The target was triosephosphate isomerase from Helicobacter pylori.

Target sequence: MTKIAMANFKSAMPIFKSHAYLKELEKTLKPQHFDRVFVFPDFLGLLPNSFLHFTLGVQNAYPRDCGAFTGEITSKHLEELKIHTLLIGHSERRVLLKESPSFLKEKFDFFKSKILKLFIVLAKN

Starting minibinder sequence: MSSEERKRLEFVIWYDEGRIAVIIEADSLEEVRERLRELREILGEYAKYIERVVPKSEISEEELREAEEKARRGEYRLLYDEESGIYVLIRRRR

A model of the two together, with the target as the first chain:
Amino acid sequence: MTKIAMANFKSAMPIFKSHAYLKELEKTLKPQHFDRVFVFPDFLGLLPNSFLHFTLGVQNAYPRDCGAFTGEITSKHLEELKIHTLLIGHSERRVLLKESPSFLKEKFDFFKSKILKLFIVLAKN
Amino acid sequence: MSSEERKRLEFVIWYDEGRIAVIIEADSLEEVRERLRELREILGEYAKYIERVVPKSEISEEELREAEEKARRGEYRLLYDEESGIYVLIRRRR
């Protein structure tokens, strides 16, 4: 009976409140009720990953290492932050930002060999 | 008319020894099948291992026993979501 908790902050947490929340969660979270805990702040709400009691992940990344992709988060950013968990395909990105299935496949193809944990969310909007 | 419309279905399919997780949420079994078709488009070869998605009420005892035996031998992974009453049979790559 593996129990997993996922907290996706989306774009709802102020930057410095997100930082404070992550630090407080690390101090207070005990694994009594969940085997794995995943937390996905937005990019500005991240900290360099030093957490032991939960797994820090990112809500989206561009399927390239780095380059001329103004505004995008790339795998080099994730490596620098030591973040190895990525969420792709969230319904809000597919519906609101109109990410196509082919672009989602491009993300999958790029990240499947580069990230330790990849979450793909196929949920009803 | 069936009044057995299930509450929201939610389950996780793990691939590649847990490195890749697909989270599916749907309001009906038909929507689950639609999500699995989308998954095939996205994951390609990874998605070919999903063999069957069936409610407990629609799987025969013989079919279930066969699936359980294949899972014990390591040929398949058999997932059961107790809340929705759905079995998912995944053929293992190995």

All structures and outcomes described here came from computation, and none was measured.

## Variant 1: E25Q and I42E

Predicted affinity for the E25Q, I42E variant went down, so the starting design remained the running best. The binder's Glu25 had paired its backbone with target Leu122 and touched Ala123, while its Ile42 had rested against target Leu104 and Phe108. The variant could not be placed reliably on the target. A charge facing those hydrophobic side chains was a plausible cause, but neither replacement was tested alone.

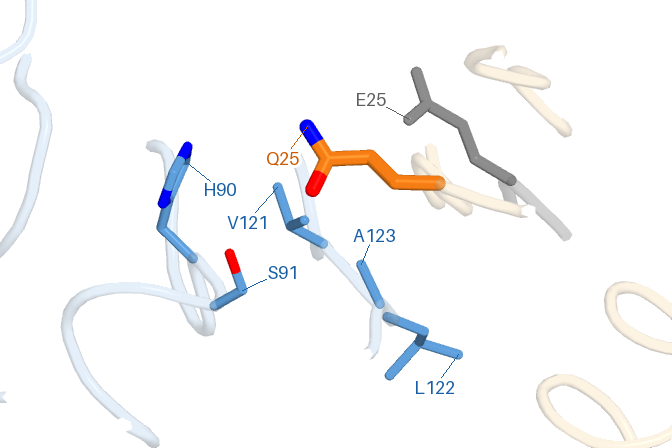
E25Q, with the old side chain in gray, the new one in orange, and target His90, Ser91, Val121, Leu122 and Ala123 in blue. In every panel, a dashed line is a polar contact in that particular model; only those that persist from model to model count as bonds in the text.

## Variant 2: V22N

The V22N variant, modelled with the target, was seemingly a weaker binder and was dropped. Val22, in the binder's second strand, had nestled against target Ile120 and Leu122. With asparagine no dependable complex emerged, probably because a polar amide finds no hydrogen-bond partners among such side chains.

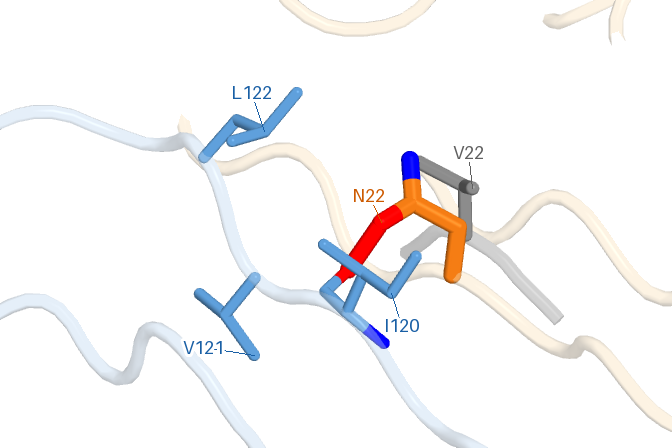
V22N beside target Ile120, Val121 and Leu122.

## Variant 3: E45G

With E45G, the binder was expected to bind much as before, and the running best stood. Neither glutamate nor glycine at this position in the binder's second helix made lasting contact with the target.

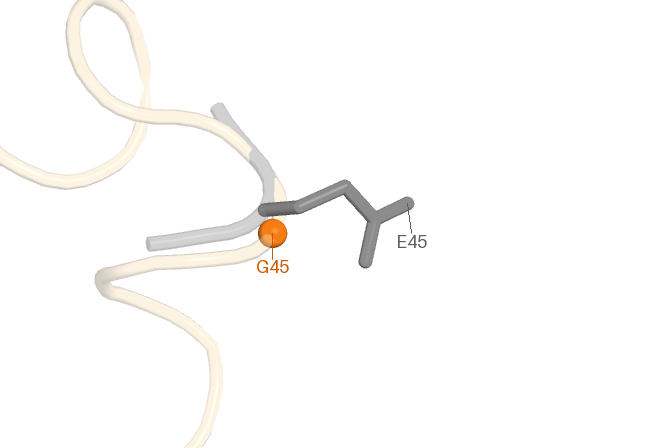
E45G, with no target residue near enough to be drawn.

## Variant 4: E41Y and V88T

Introduced together, E41Y and V88T greatly improved predicted binding, and both were carried forward. In the binder's first helix, Glu41 had only grazed target Lys105, whereas Tyr41 lay against Pro101, Ser102 and Lys105. Elsewhere, binder Tyr46 gained contact with target Lys112, and binder Trp14 lost contact with target Lys117.

Position 88, in the binder's fifth strand, had no lasting target contact in either form. The broad tyrosine ring, well suited to covering a proline and a lysine's hydrocarbon stem, was therefore the likelier contributor, although this variant could not separate the two.

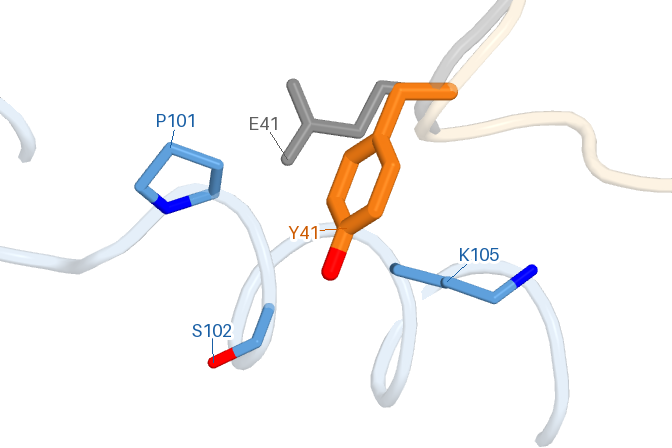
E41Y beside target Pro101, Ser102 and Lys105.

## Variant 5: R35D

Predicted affinity for the R35D variant fell sharply, and it was discarded. Arg35, in the binder's first helix, had leaned on target Leu122, and with aspartate the binding mode became uncertain. Arginine can offer a leucine its long stem, whereas aspartate is short and oppositely charged. Either difference could have mattered.

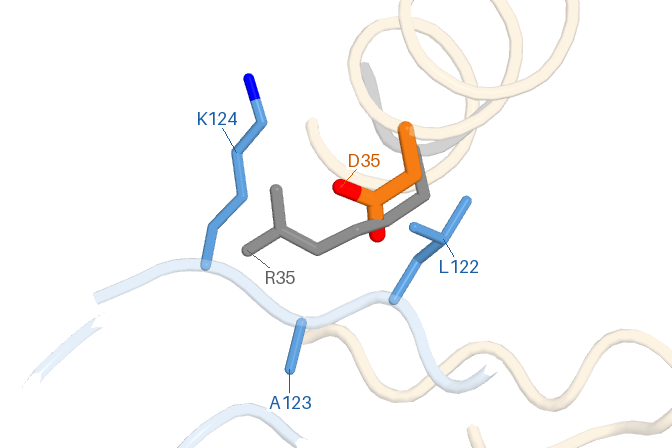
R35D beside target Leu122, Ala123 and Lys124.

## Variant 6: E25H

In the modelled complex, the E25H variant seemed about as good a binder as the running best, and it was not adopted. Histidine kept the backbone hydrogen bond to target Leu122 and the contact with Ala123. Strand pairing uses main-chain atoms, so it can often survive a change of side chain.

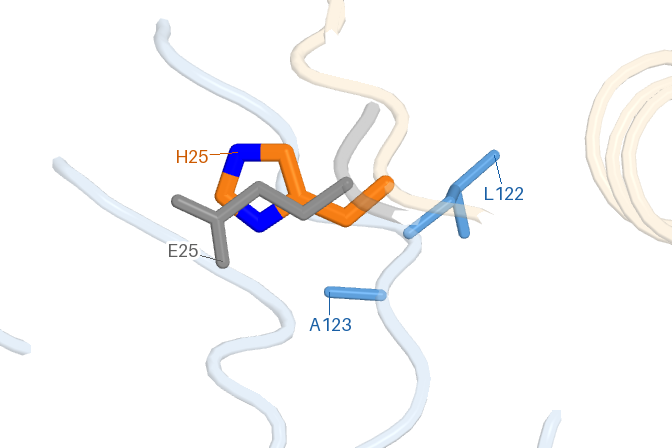
E25H beside target Leu122 and Ala123.

## Variant 7: I24V

With I24V, the binder was predicted to hold the target less tightly, so isoleucine stayed. Both residues, in the binder's second strand, only brushed target Leu122, and the contacts did not explain the loss. The smaller side chain may have loosened the binder's own packing.

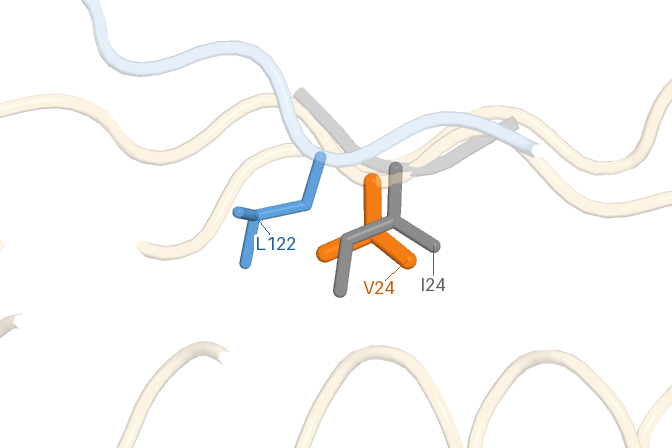
I24V beside target Leu122.

## Variant 8: Y41V and I42F

Together, Y41V and I42F severely impaired computed binding and were rejected. Binder Tyr41 had covered target Pro101, Ser102 and Lys105, and binder Ile42 had met target Leu104 and Phe108, but the variant had no trustworthy placement. Valine may have been too short at one site, or phenylalanine too bulky at the other.

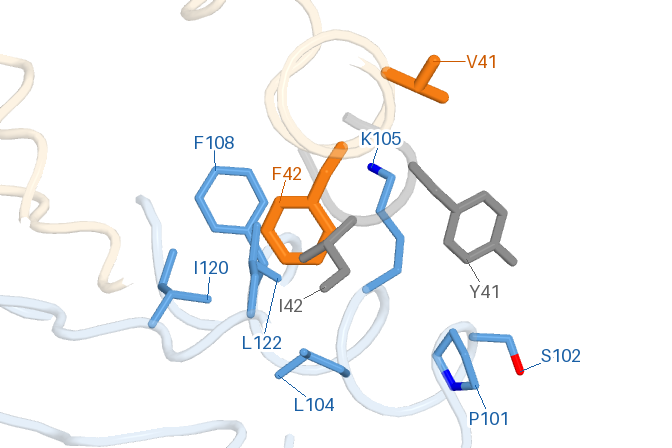
Y41V and I42F among target Pro101, Ser102, Leu104, Lys105, Phe108, Ile120 and Leu122.

## Variant 9: R35Q

Predicted affinity for the R35Q variant dropped steeply, and arginine was retained. Glutamine still touched target Leu122 and even added Ala123, so the contacts offered no explanation. Taken with R35D, the result suggested that arginine's length or positive charge mattered, since a neutral replacement also fared badly.

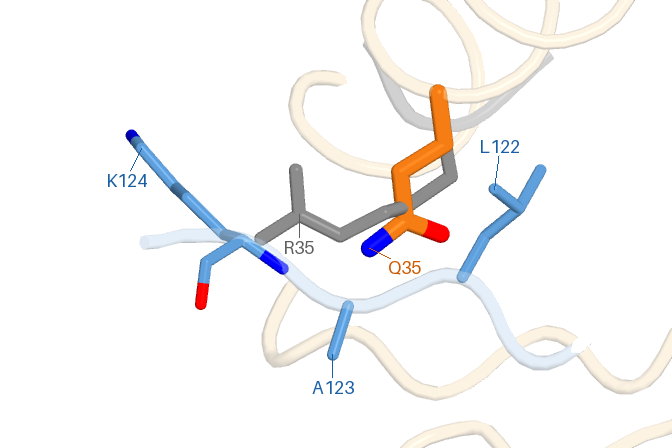
R35Q beside target Leu122, Ala123 and Lys124.

## Variant 10: W14Q and V22K

The W14Q, V22K variant was modelled as a far weaker binder and was set aside. Trp14, in the binder's first strand, had lain against target Ile4 and Phe119, and binder Val22 against target Ile120 and Leu122. No reliable complex was found for the variant. Both replacements put polar groups at hydrophobic sites, so either could have been responsible.

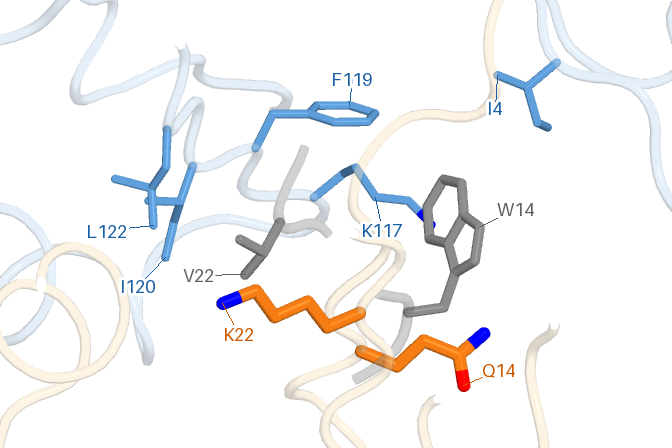
W14Q and V22K, overlaid on the running best's pose, with target Ile4, Lys117, Phe119, Ile120 and Leu122.

## Variant 11: E31S

With E31S, the binder was expected to bind about as well as before, and the running best was unchanged. Glu31, in the binder's first helix, had touched target Lys124 and formed a salt bridge with it, while serine kept neither interaction. The bridge apparently contributed little, as is common when water competes for the charges.

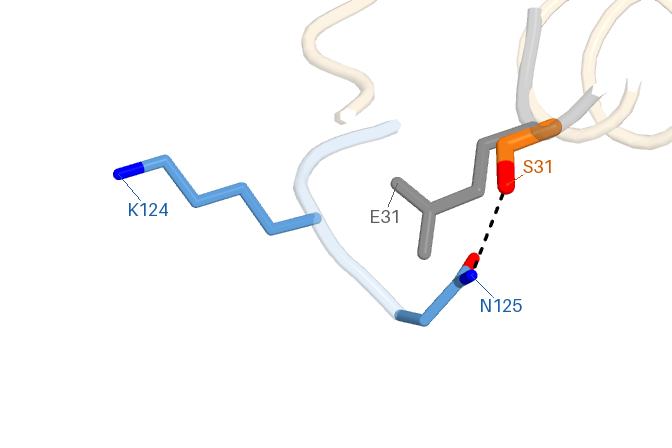
E31S beside target Lys124 and Asn125.

## Variant 12: V22I and Y41R

When introduced into the binder, V22I and Y41R greatly weakened predicted binding, and neither was kept. The variant's position on the target was too uncertain to assign contacts. Isoleucine might have crowded target Ile120 and Leu122, where valine had fitted, or arginine might have been repelled by target Lys105, where tyrosine had rested.

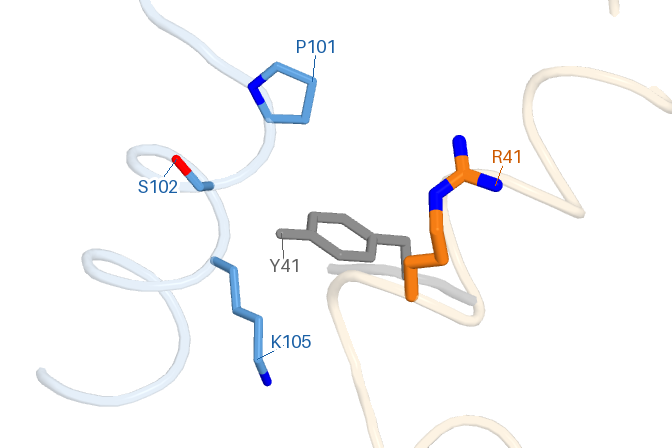
Y41R beside target Pro101, Ser102 and Lys105.

## Variant 13: E25K

Predicted affinity for the E25K variant went up, and it became the running best. Binder Lys25 preserved the backbone pairing with target Leu122 and the contact with Ala123. Elsewhere, binder Arg19 gained contact with target Leu116, and binder Glu31 lost its salt bridge to target Lys124.

The unchanged local contacts did not account for the gain. Because histidine had removed the negative charge without benefit, lysine's positive charge or long, flexible chain may have been what counted.

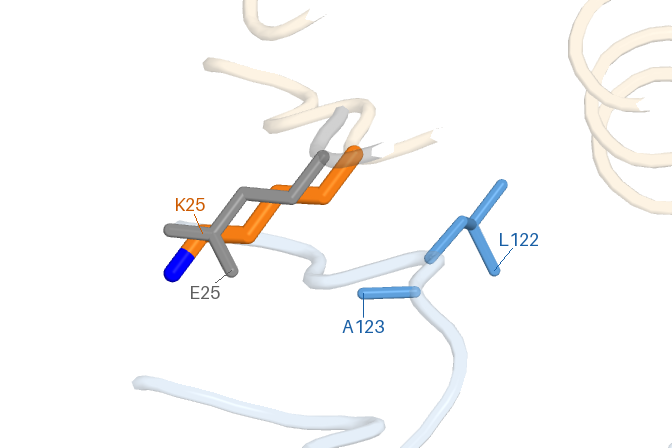
E25K beside target Leu122 and Ala123.

## Variant 14: A21I

Modelled with the target, the A21I variant appeared to bind more weakly, so alanine stayed. In the binder's second strand, isoleucine kept the backbone bonds to target Leu118 and Ile120, still touched Phe119 and added Lys117. However, binder Arg19 and Val22 lost their respective contacts with target Leu116 and Leu122, and binder Tyr41 lost a backbone hydrogen bond to target Lys105. Extra bulk in the middle of the strand may have shifted the partners.

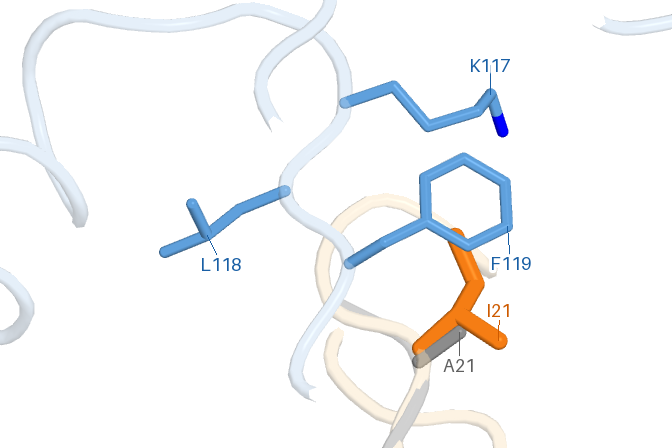
A21I beside target Lys117, Leu118 and Phe119.

## Variant 15: V12T

With V12T, predicted binding was essentially unchanged, and the replacement was not carried forward. Neither residue, in the binder's first strand, engaged the target steadily. Binder Ile23 lost contact with target Val121 at no evident cost.

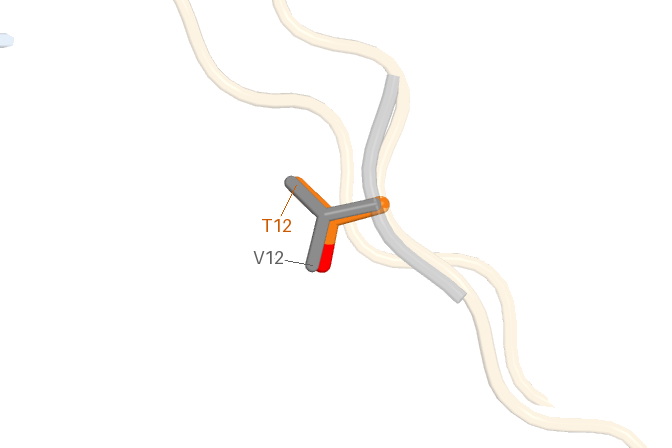
V12T, with no target residue close enough to show.

## Variant 16: L43V

Introducing L43V impaired computed binding, and leucine remained in the binder's first helix. Valine still reached target Phe108, and binder Arg35 gained contact with target Ala123, but binder Ile42 parted from Phe108 and binder Tyr46 from target Lys112. Shorter and branched nearer the backbone, valine may have disturbed the fit of its neighbours.

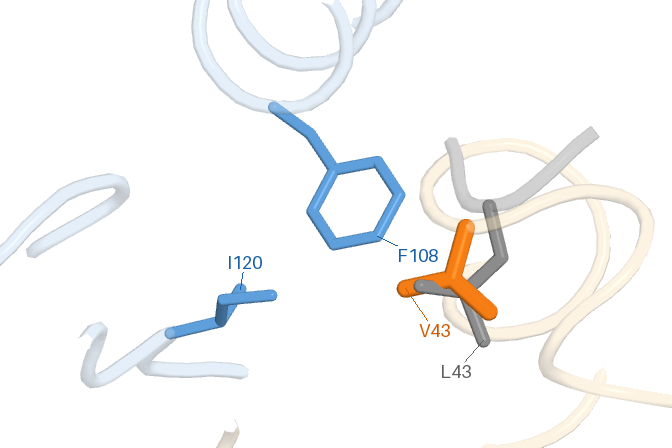
L43V beside target Phe108 and Ile120.

## Variant 17: Y41Q

Predicted affinity for the Y41Q variant declined, so tyrosine was kept. Glutamine touched only target Pro101, giving up Ser102 and Lys105 along with the backbone hydrogen bond. Binder Arg19 and Val22 also lost target Leu116 and Leu122, respectively. This variant isolated position 41 and supported the inference that the ring's broad surface was useful there.

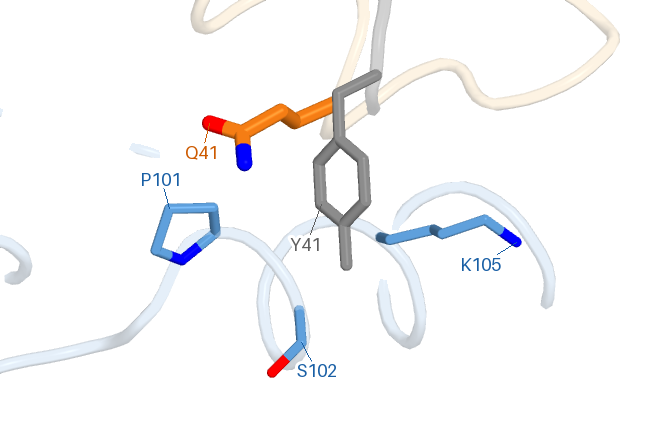
Y41Q beside target Pro101, Ser102 and Lys105.

## Variant 18: V22M and L43F

The V22M, L43F variant was seemingly a weaker binder in the model and was not retained. Binder Met22 touched target Ile120 but no longer Leu122, while binder Phe43 stayed against target Phe108. Binder Trp14 and Ile23 gained target Phe119, and binder Arg35 gained target Ala123, but binder Tyr41 lost its backbone bond to target Lys105. One or both larger side chains probably fitted less well, despite being hydrophobic.

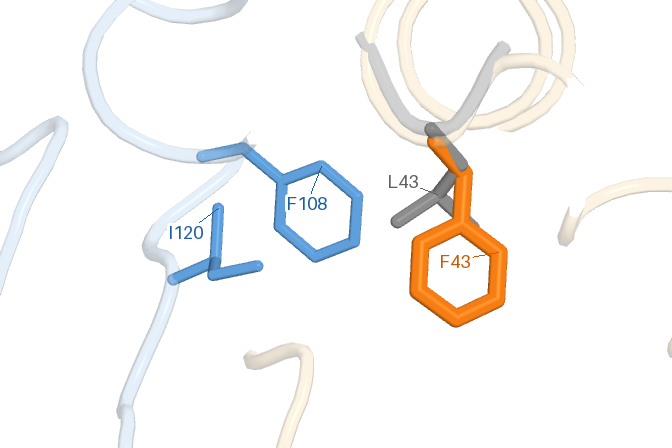
L43F beside target Phe108 and Ile120.

## Variant 19: Y46E

With Y46E, the binder was predicted to bind more tightly, giving a new running best. In the binder's second helix, Tyr46 had touched target Phe108 and Lys112. Glutamate touched only Phe108, and binder Ile20 lost its contact with that ring, so the contacts did not explain the gain. Attraction to nearby target lysines was possible, although no salt bridge appeared.

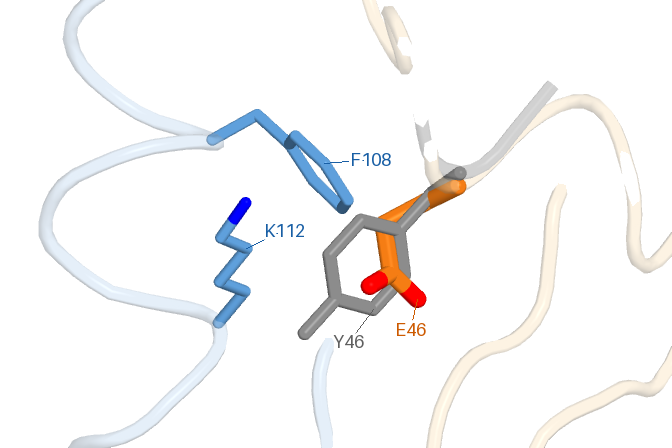
Y46E beside target Phe108 and Lys112.

## The overall best design

The best design carried E25K, E41Y, Y46E and V88T. Its interface was modelled with confidence, and its predicted binding was far better than that of the start.

Final sequence: MSSEERKRLEFVIWYDEGRIAVIIKADSLEEVRERLRELRYILGEEAKYIERVVPKSEISEEELREAEEKARRGEYRLLYDEESGIYTLIRRRR

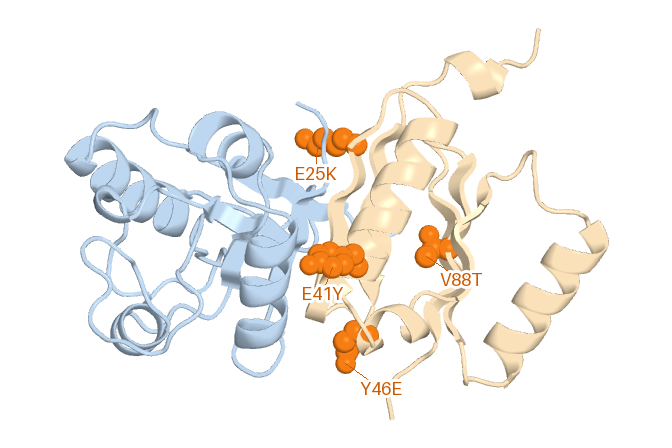
The final complex, with the target in pale blue, the binder in pale orange and the replaced side chains as orange spheres.

## What this target wants from a binder

The predictions favored a binder strand that paired its backbone, at positions 19, 21, 23 and 25, with target Leu118, Ile120 and Leu122. Along that strand they preferred small alanine at 21, compact hydrophobic valine at 22, isoleucine at 24 and lysine at 25. Binder Trp14 and Ile23 added hydrophobic cover for target Ile4, Phe119, Met6 and Val121, though neither was tested alone.

In the binder's helices, the predictions favored long, positive arginine at 35, a tyrosine ring at 41 over target Pro101, Ser102 and Lys105, and glutamate over tyrosine at 46. Aliphatic side chains at 42 and 43 met the target's Leu104 and Phe108 patch, with firmer evidence for leucine at 43. Binder positions 12, 31 and 45 tolerated the replacements tried.

The changes to avoid, by these predictions, were polar groups facing the target's Ile120 and Leu122, extra bulk at binder position 21, and smaller side chains at binder positions 24, 35, 41 and 43.